Mutations in a minibinder designed against FlgN

The target is the flagellar protein FlgN from Eubacteriales, and the sequence used may represent one domain of it. The site is a long, mostly helical surface on which hydrophobic patches alternate with charged residues.

Target sequence: MRAPESLIPVLEQLCTVLEQLCQVEADKLTVISADHPDQLESLLNDENMLLLQLRGLDKKRSDLLRKSGLEGLTFRQILMQEDSEEAVALLSPILERLSSQAEKLKKIKGGTDRLIRIRMKQLEQRLSGAKQSDPHVYDKYV

Starting binder, 88 residues: KKKKKKIKKLFKHLFALLFILFQRYKRKKEYKKEKKKEIKKKGFNPKEKKKKNSFFFFDIIVGPKDPDIEKFFIKALYKFKSYLKKFK

Modelled complex:
Amino acid sequence: MRAPESLIPVLEQLCTVLEQLCQVEADKLTVISADHPDQLESLLNDENMLLLQLRGLDKKRSDLLRKSGLEGLTFRQILMQEDSEEAVALLSPILERLSSQAEKLKKIKGGTDRLIRIRMKQLEQRLSGAKQSDPHVYDKYV
Amino acid sequence: KKKKKKIKKLFKHLFALLFILFQRYKRKKEYKKEKKKEIKKKGFNPKEKKKKNSFFFFDIIVGPKDPDIEKFFIKALYKFKSYLKKFK
Repeated sequence: MRAPESLIPVLEQLCTVLEQLCQVEADKLTVISADHPDQLESLLNDENMLLLQLRGLDKKRSDLLRKSGLEGLTFRQILMQEDSEEAVALLSPILERLSSQAEKLKKIKGGTDRLIRIRMKQLEQRLSGAKQSDPHVYDKYV
Repeated sequence: KKKKKKIKKLFKHLFALLFILFQRYKRKKEYKKEKKKEIKKKGFNPKEKKKKNSFFFFDIIVGPKDPDIEKFFIKALYKFKSYLKKFK
């Protein structure tokens, strides 16, 4: 196998961390919608720990590939370096799962960002309405 | 009064959302600083470092490259501080 065998557990751990990040992202949306801010701090702590694990695992992946002369190659290019059908059969499903989970998480995070912006504008508007019931003047140009 | 409780709840919600954006902003800043240190330490390797995928999960760690989100966060932060002064 051209790729080091120690790469496999690192890639599997990356898949697990990405799966957990997807769940944390979904839980953040639920907490924001359900008005339960007490749970938000715990979720943000979980996210920070998972992002640290992701970063450490990604560095391990990069270092292993560099030592093997495979740094900078795409997953497809790494598979093309393998001469053995056995090695391709072992690596291909893990790399496919990893790509799929990464794309899923990017999609969820994009949706979360849009929803957070919308929600913040709604809350600002409601605060402006509450402010307006105090009959202090001004200010219509901001 | 019932209206005061409702306003407190709105502030709590707004602060929670600001905190999410602040965490994203902070991660982006820390990552930029770390990337500068890494380039300095390894010596100059201009072509291969520019387009590399050494941080394959970059978009997940720092979030999307959206300059509008940083401007939005800073505007929201100033507005939040203004509301805090008025309701305290």

Binder helix 1 runs along target L44, I116, M120 and L127, helix 2 lies against target L54, A102 and L105, and helix 3 follows the stretch from target R117 to K131. All structures and outcomes described here are computed predictions, and none comes from a binding experiment. Each round mutates the current lead, meaning the best design so far, and is compared with it.

Round 1 combines Q23D and R27K in helix 1 with F55M and F57L in helix 2. Q23 and F55 only graze the target, R27 engages target E47, N48 and L51, and F57 rests against target L14, L18, L54, D58 and L98. Predicted binding is essentially unchanged, so the starting design remains the lead. D23 sits near the like-charged target E47, K27 keeps only target L51, L57 keeps target L54 and D58, and M55 has no stable partner. The lost contacts appear dispensable in this combination.

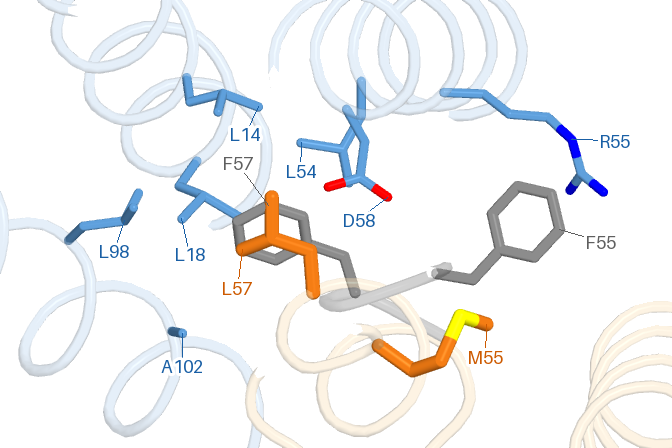
F57L and F55M with target L14, L18, L54, D58 and L98; old side chains are gray, new ones orange and target residues blue. Each close-up shows one of several predicted models, with close polar atoms joined by dashes; some don't hold up in repeat predictions, and the text doesn't count them.

Round 2 makes K6L, at a helix 1 position with no lasting target contact. The prediction stays level, and the mutation is not kept. The leucine just brushes target R126, probably burying too little surface to matter.

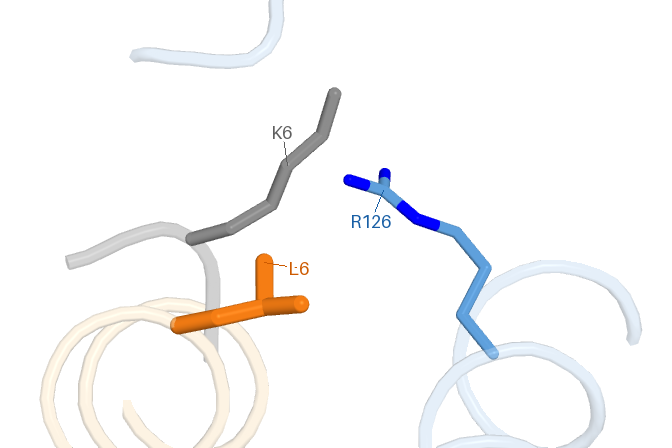
K6L beside target R126.

Round 3 introduces L14I, I20S, R24Y and F56N. Binder L14 contacts target M120 and L123, I20 sits among target L40, L44 and I116, R24 forms a salt bridge with target D113, and F56 meets target F75. Computed binding goes down, and the set is dropped. The variant cannot be placed reliably, so its contacts are unknown. Putting small polar side chains against hydrophobic surface at positions 20 and 56 is a plausible cause, though neither is tested alone.

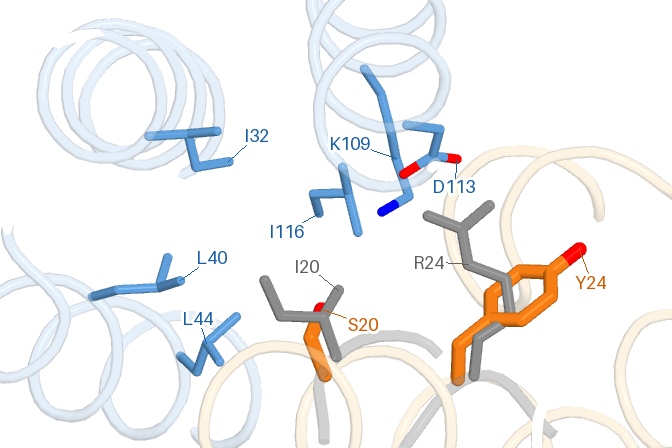
I20S and R24Y with target L40, L44, K109, D113 and I116.

Round 4 reverses a charge with R24D. The arginine pairs with target D113 but also lies near the positive target K109. Predicted binding holds steady, and the arginine stays. D24 bridges to target K109 while approaching the acidic E47 and D113, which suggests that either charge meets both attraction and repulsion here.

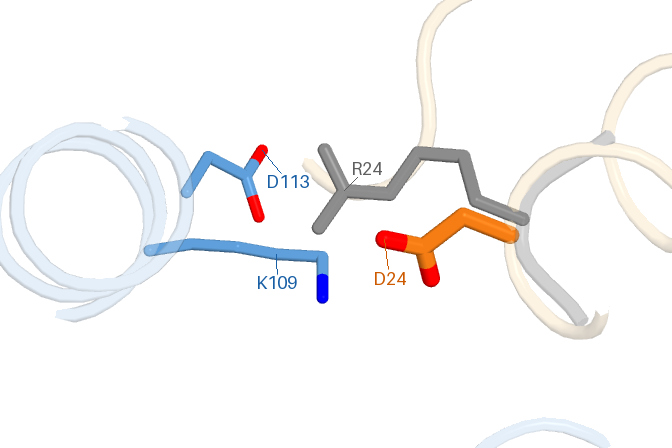
R24D with target K109 and D113.

Round 5 alters helix 1 with L10F, R24K and R27V. L10 lies against target R126 and L127, while R24 and R27 pair with target D113 and E47, respectively. The variant comes out behind in the prediction and is set aside. F10 contacts target L123 and L127, and K24 preserves its bridge, but V27 loses hold of the target. Binder I7 and E34 also lose their contacts with target A130 and R55. These losses along the helix may add up, but no single mutation can be blamed.

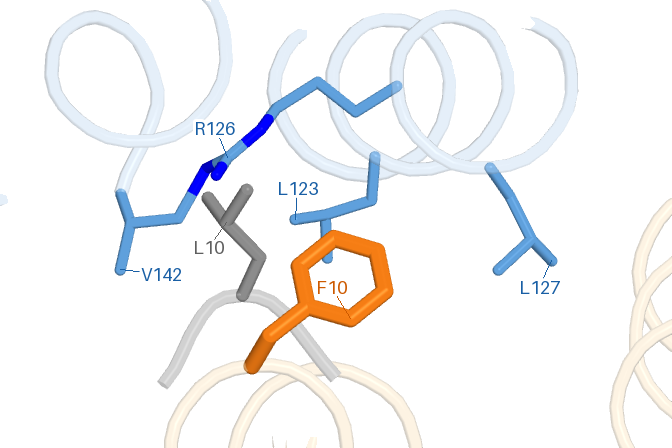
L10F with target L123, R126 and L127.

Round 6 brings together K12L, H13G, L21Y and I60Q. K12 touches target P37, H13 hydrogen-bonds to target D35 and the I32 backbone, L21 covers target I116 and M120, and I60 nestles among target L54, A102, L105 and K106. Predicted binding is sharply reduced, and the lead stands. No dependable bound arrangement emerges. Glycine may destabilize helix 1, and glutamine probably suits the largely hydrophobic surroundings of position 60 poorly, but the effects cannot be separated.

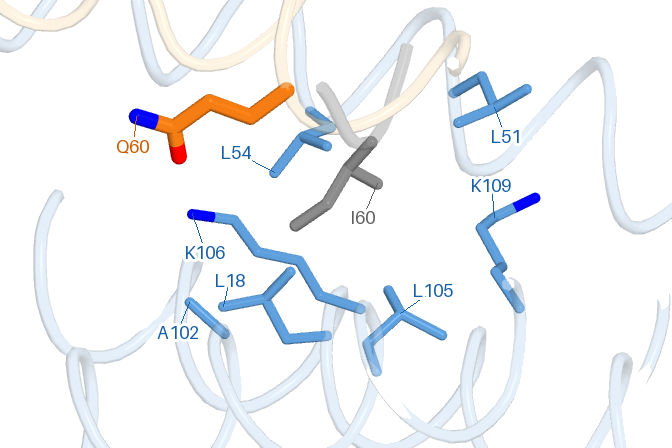
I60Q, with the variant laid onto the earlier design's pose, among target L54, A102, L105 and K106.

Round 7 tries E34D, F55Y and D68N. E34 forms a salt bridge with target R55, whereas F55 and D68 merely skim target D58 and R117. Computed binding hardly moves, and none is retained. The shorter D34 keeps the bridge, and Y55 and N68 make no stable contact, so the interface seems little disturbed.

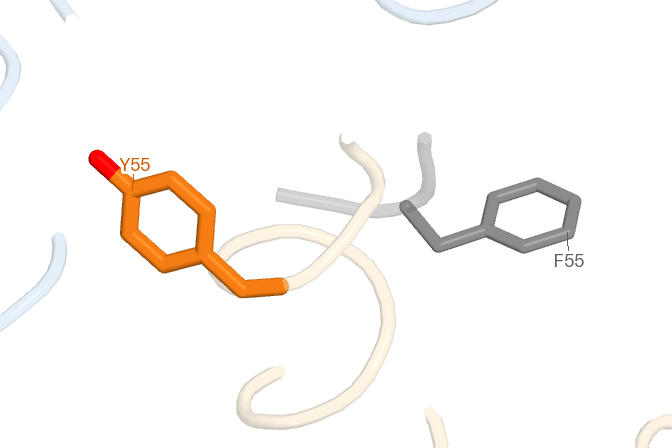
F55Y, with the old binder laid onto the new pose and no target residue near enough to draw.

Round 8 removes a hydroxyl from helix 3 with Y83F. The tyrosine leans on target L127 and hydrogen-bonds to target S128. Predicted binding is greatly improved, and this variant becomes the current lead. F83 contacts target E124 as well as L127, and binder F72 gains target K121. The ring may settle more favorably without a polar group to accommodate. A hydrogen bond does not always repay the cost of taking a hydroxyl out of water.

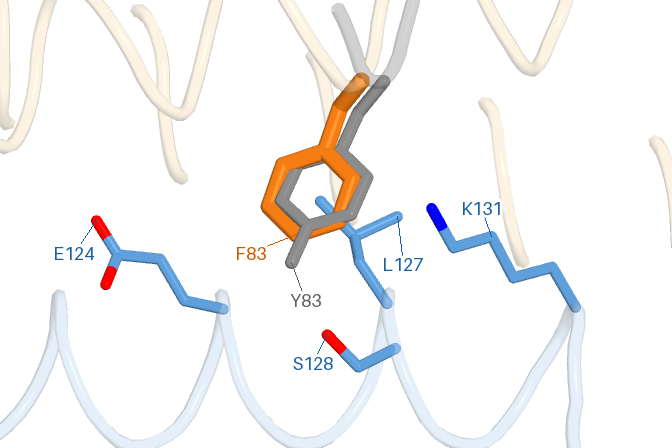
Y83F with target E124, L127, S128 and K131.

Round 9 makes D59L in helix 2, where the aspartate lies against target K106. This is predicted to impair binding severely, and D59 stays. The leucine finds no steady partner, the binder shifts, F56 loses target D58 and F75, and F57 loses target L14. An acidic residue beside the lysine may help position helix 2 in a way that leucine cannot.

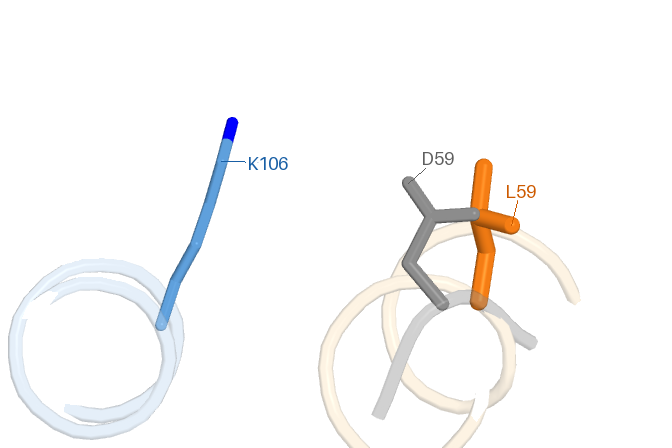
D59L beside target K106.

Round 10 combines K3R, H13Q and F55L. K3 has no regular partner, H13 hydrogen-bonds to target D35 and contacts target P37 and L123, and F55 grazes target D58. The variant is about level with the lead in the prediction and is not adopted. Q13 keeps only target L123, R3 and L55 are unengaged, and binder A76 picks up target M120. The histidine's hydrogen bond seems not to be essential.

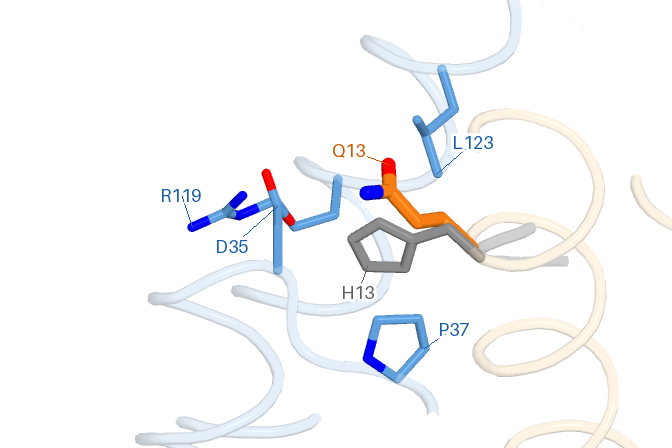
H13Q with target D35, P37, R119 and L123.

Round 11 tests F55L alone, replacing the ring that skims target D58. Predicted binding is again about unchanged, leaving the lead in place. Here the leucine contacts target R55, apparently exchanging one peripheral contact for another.

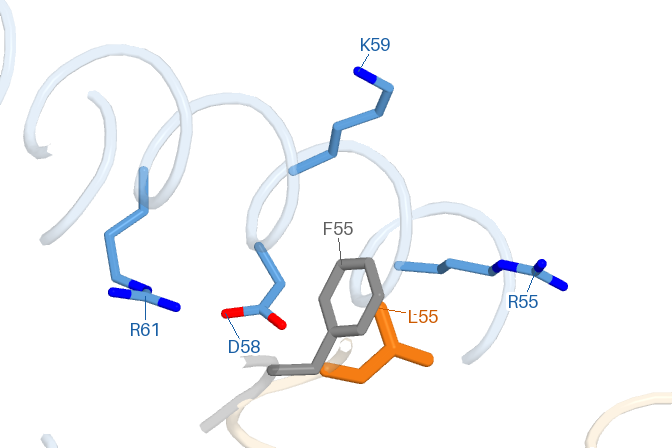
F55L with target R55, D58, K59 and R61.

Round 12 applies E34D, I61L, F83Y and F87W. E34 and I61 both engage target R55, F83 rests on target E124 and L127, and F87 on target L127 and K131. Computed binding falls steeply, and the set is discarded. D34 and L61 keep their partner, but Y83 loses target E124, W87 loses target L127, and binder L14 loses target L123 and E124. The restored hydroxyl is a likely contributor given round 8, although the bulkier W87 or the other changes may share responsibility.

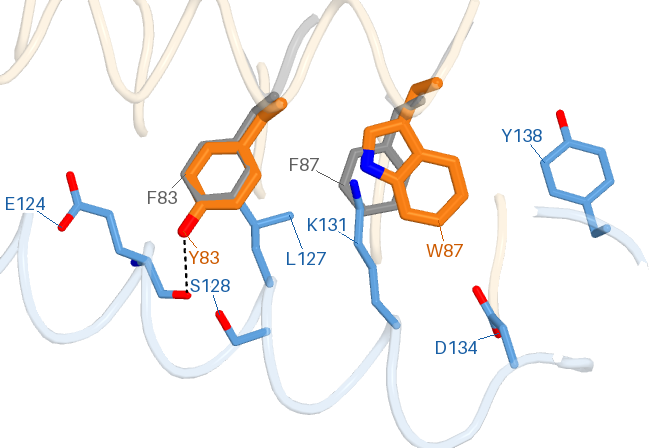
F83Y and F87W with target E124, L127, S128 and K131.

Round 13 introduces L10Y, L14W, I60V and D68E. Binder L10 touches target R126 and L127, and binder L14 target M120, L123 and E124. I60 contacts target L54, A102, L105 and K106, while D68 brushes target R117. The variant comes out ahead in the prediction, and all four mutations pass into the current lead. Y10 adds target L123, and W14 keeps its neighbors while hydrogen-bonding to target E124. V60 contacts target L18, A102 and L105, and E68 remains marginal. Broader aromatic coverage and an indole hydrogen bond could explain the gain, but no mutation is isolated.

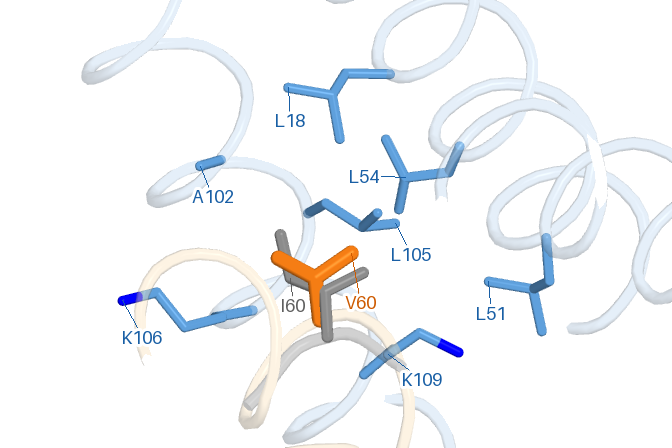
I60V among target L18, L54, A102, L105 and K106.

Round 14 makes I61A, shortening a helix 2 side chain that leans on target R55. The prediction shows no clear change, and the isoleucine stays. The backbone of A61 hydrogen-bonds to target K109 and binder F58 takes over target R55, perhaps offsetting contacts lost elsewhere with target F75 and K106.

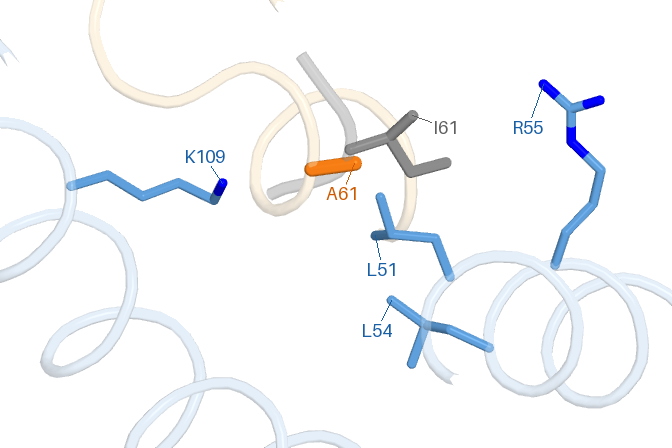
I61A with target L51, L54, R55 and K109.

Round 15 combines H13M, K52N, N53K and A76S. H13 lies against target D35, P37 and L123. The others make only glancing contact: K52 with target G72, N53 with target R61, L65 and the E71 to L73 loop, and A76 with target M120. Computed binding stays about the same, and the set is not carried forward. M13 keeps the histidine's partners and adds target I32, N52 and K53 are unengaged, and S76 remains marginal. Position 13 thus seems to tolerate nonpolar as well as polar side chains.

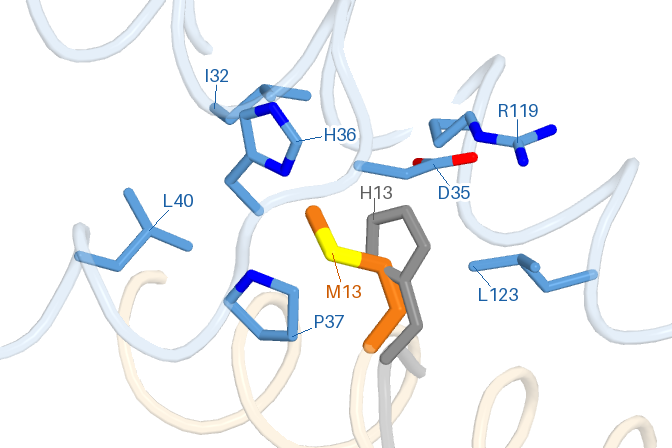
H13M with target I32, D35, P37 and L123.

Round 16 trims helix 2 with F55L, I61A and V62A. Of the old residues, only I61 has a steady partner, target R55. Predicted binding is improved, making this the current lead. The A61 backbone again bonds to target K109, while L55 and A62 have no stable contacts. Binder N53 gains target L65 and a hydrogen bond to the L70 backbone, and binder L21 gains target M120, though the bridge from E34 to target R55 and some helix 2 contacts are lost. F55L and I61A were each neutral alone, so V62A or the combination may let the helix reseat; contacts at the mutated positions do not explain the gain.

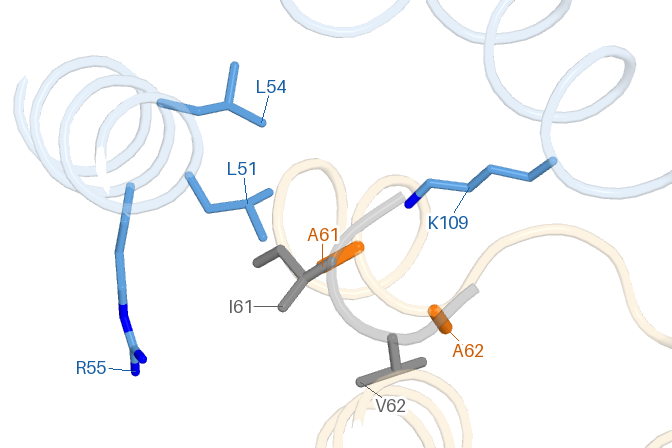
I61A and V62A with target L51, L54, R55 and K109.

Round 17 applies K6L to this lead, in which the lysine still lacks a target partner. Predicted binding is effectively unchanged, and K6 stays. The leucine also makes no lasting contact, consistent with a position outside the interface.

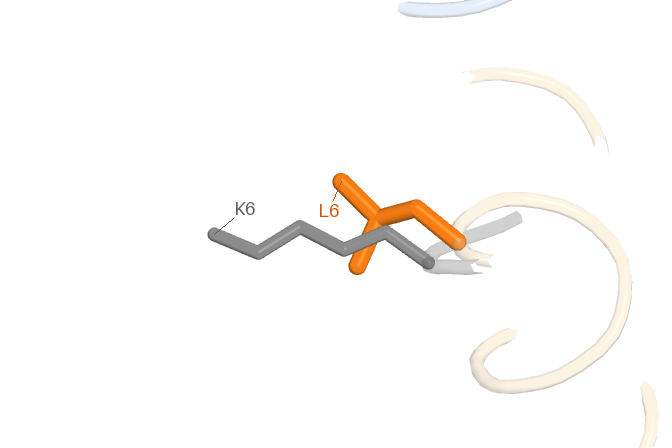
K6L, with no target residue near enough to draw.

The best design overall is the round 16 lead, carrying L10Y, L14W, F55L, I60V, I61A, V62A, D68E and Y83F. It comes out far ahead of the start in the prediction, and its interface is modelled with confidence.

Final binder sequence: KKKKKKIKKYFKHWFALLFILFQRYKRKKEYKKEKKKEIKKKGFNPKEKKKKNSLFFFDVAAGPKDPEIEKFFIKALYKFKSFLKKFK

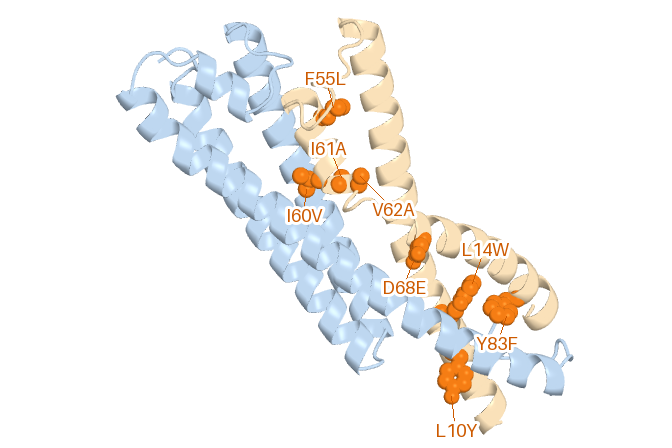
The whole final complex, with the target pale blue, the binder pale orange and side chains that differ from the start as orange spheres.

The predictions favor a binder that covers the target's I116, M120, L123 and L127 with hydrophobic and aromatic side chains. Helix 1 supplies L17, I20 and L21, along with Y10 and W14, which arrived within a favorable group of mutations. Helix 3 adds F72, F83 and F87, and its K79 pairs with target E124. The clearest single gain comes from phenylalanine in place of tyrosine at position 83.

On helix 2, the favored arrangement places binder F56 and F57 against the patch around target L18, L54 and F75, with N53 hydrogen-bonding to the neighboring target loop. It has aspartate at 59 facing target K106, and small residues at 60 to 62, where the backbone meets target K109. Binder positions 6, 13, 24 and 55 accept some substitutions with little predicted effect. The predictions argue most directly against a hydroxyl on the ring at 83 and leucine at 59. Less certainly, because these changes came in groups, they disfavor polar replacements at 20, 56 and 60, glycine at 13 and valine at 27.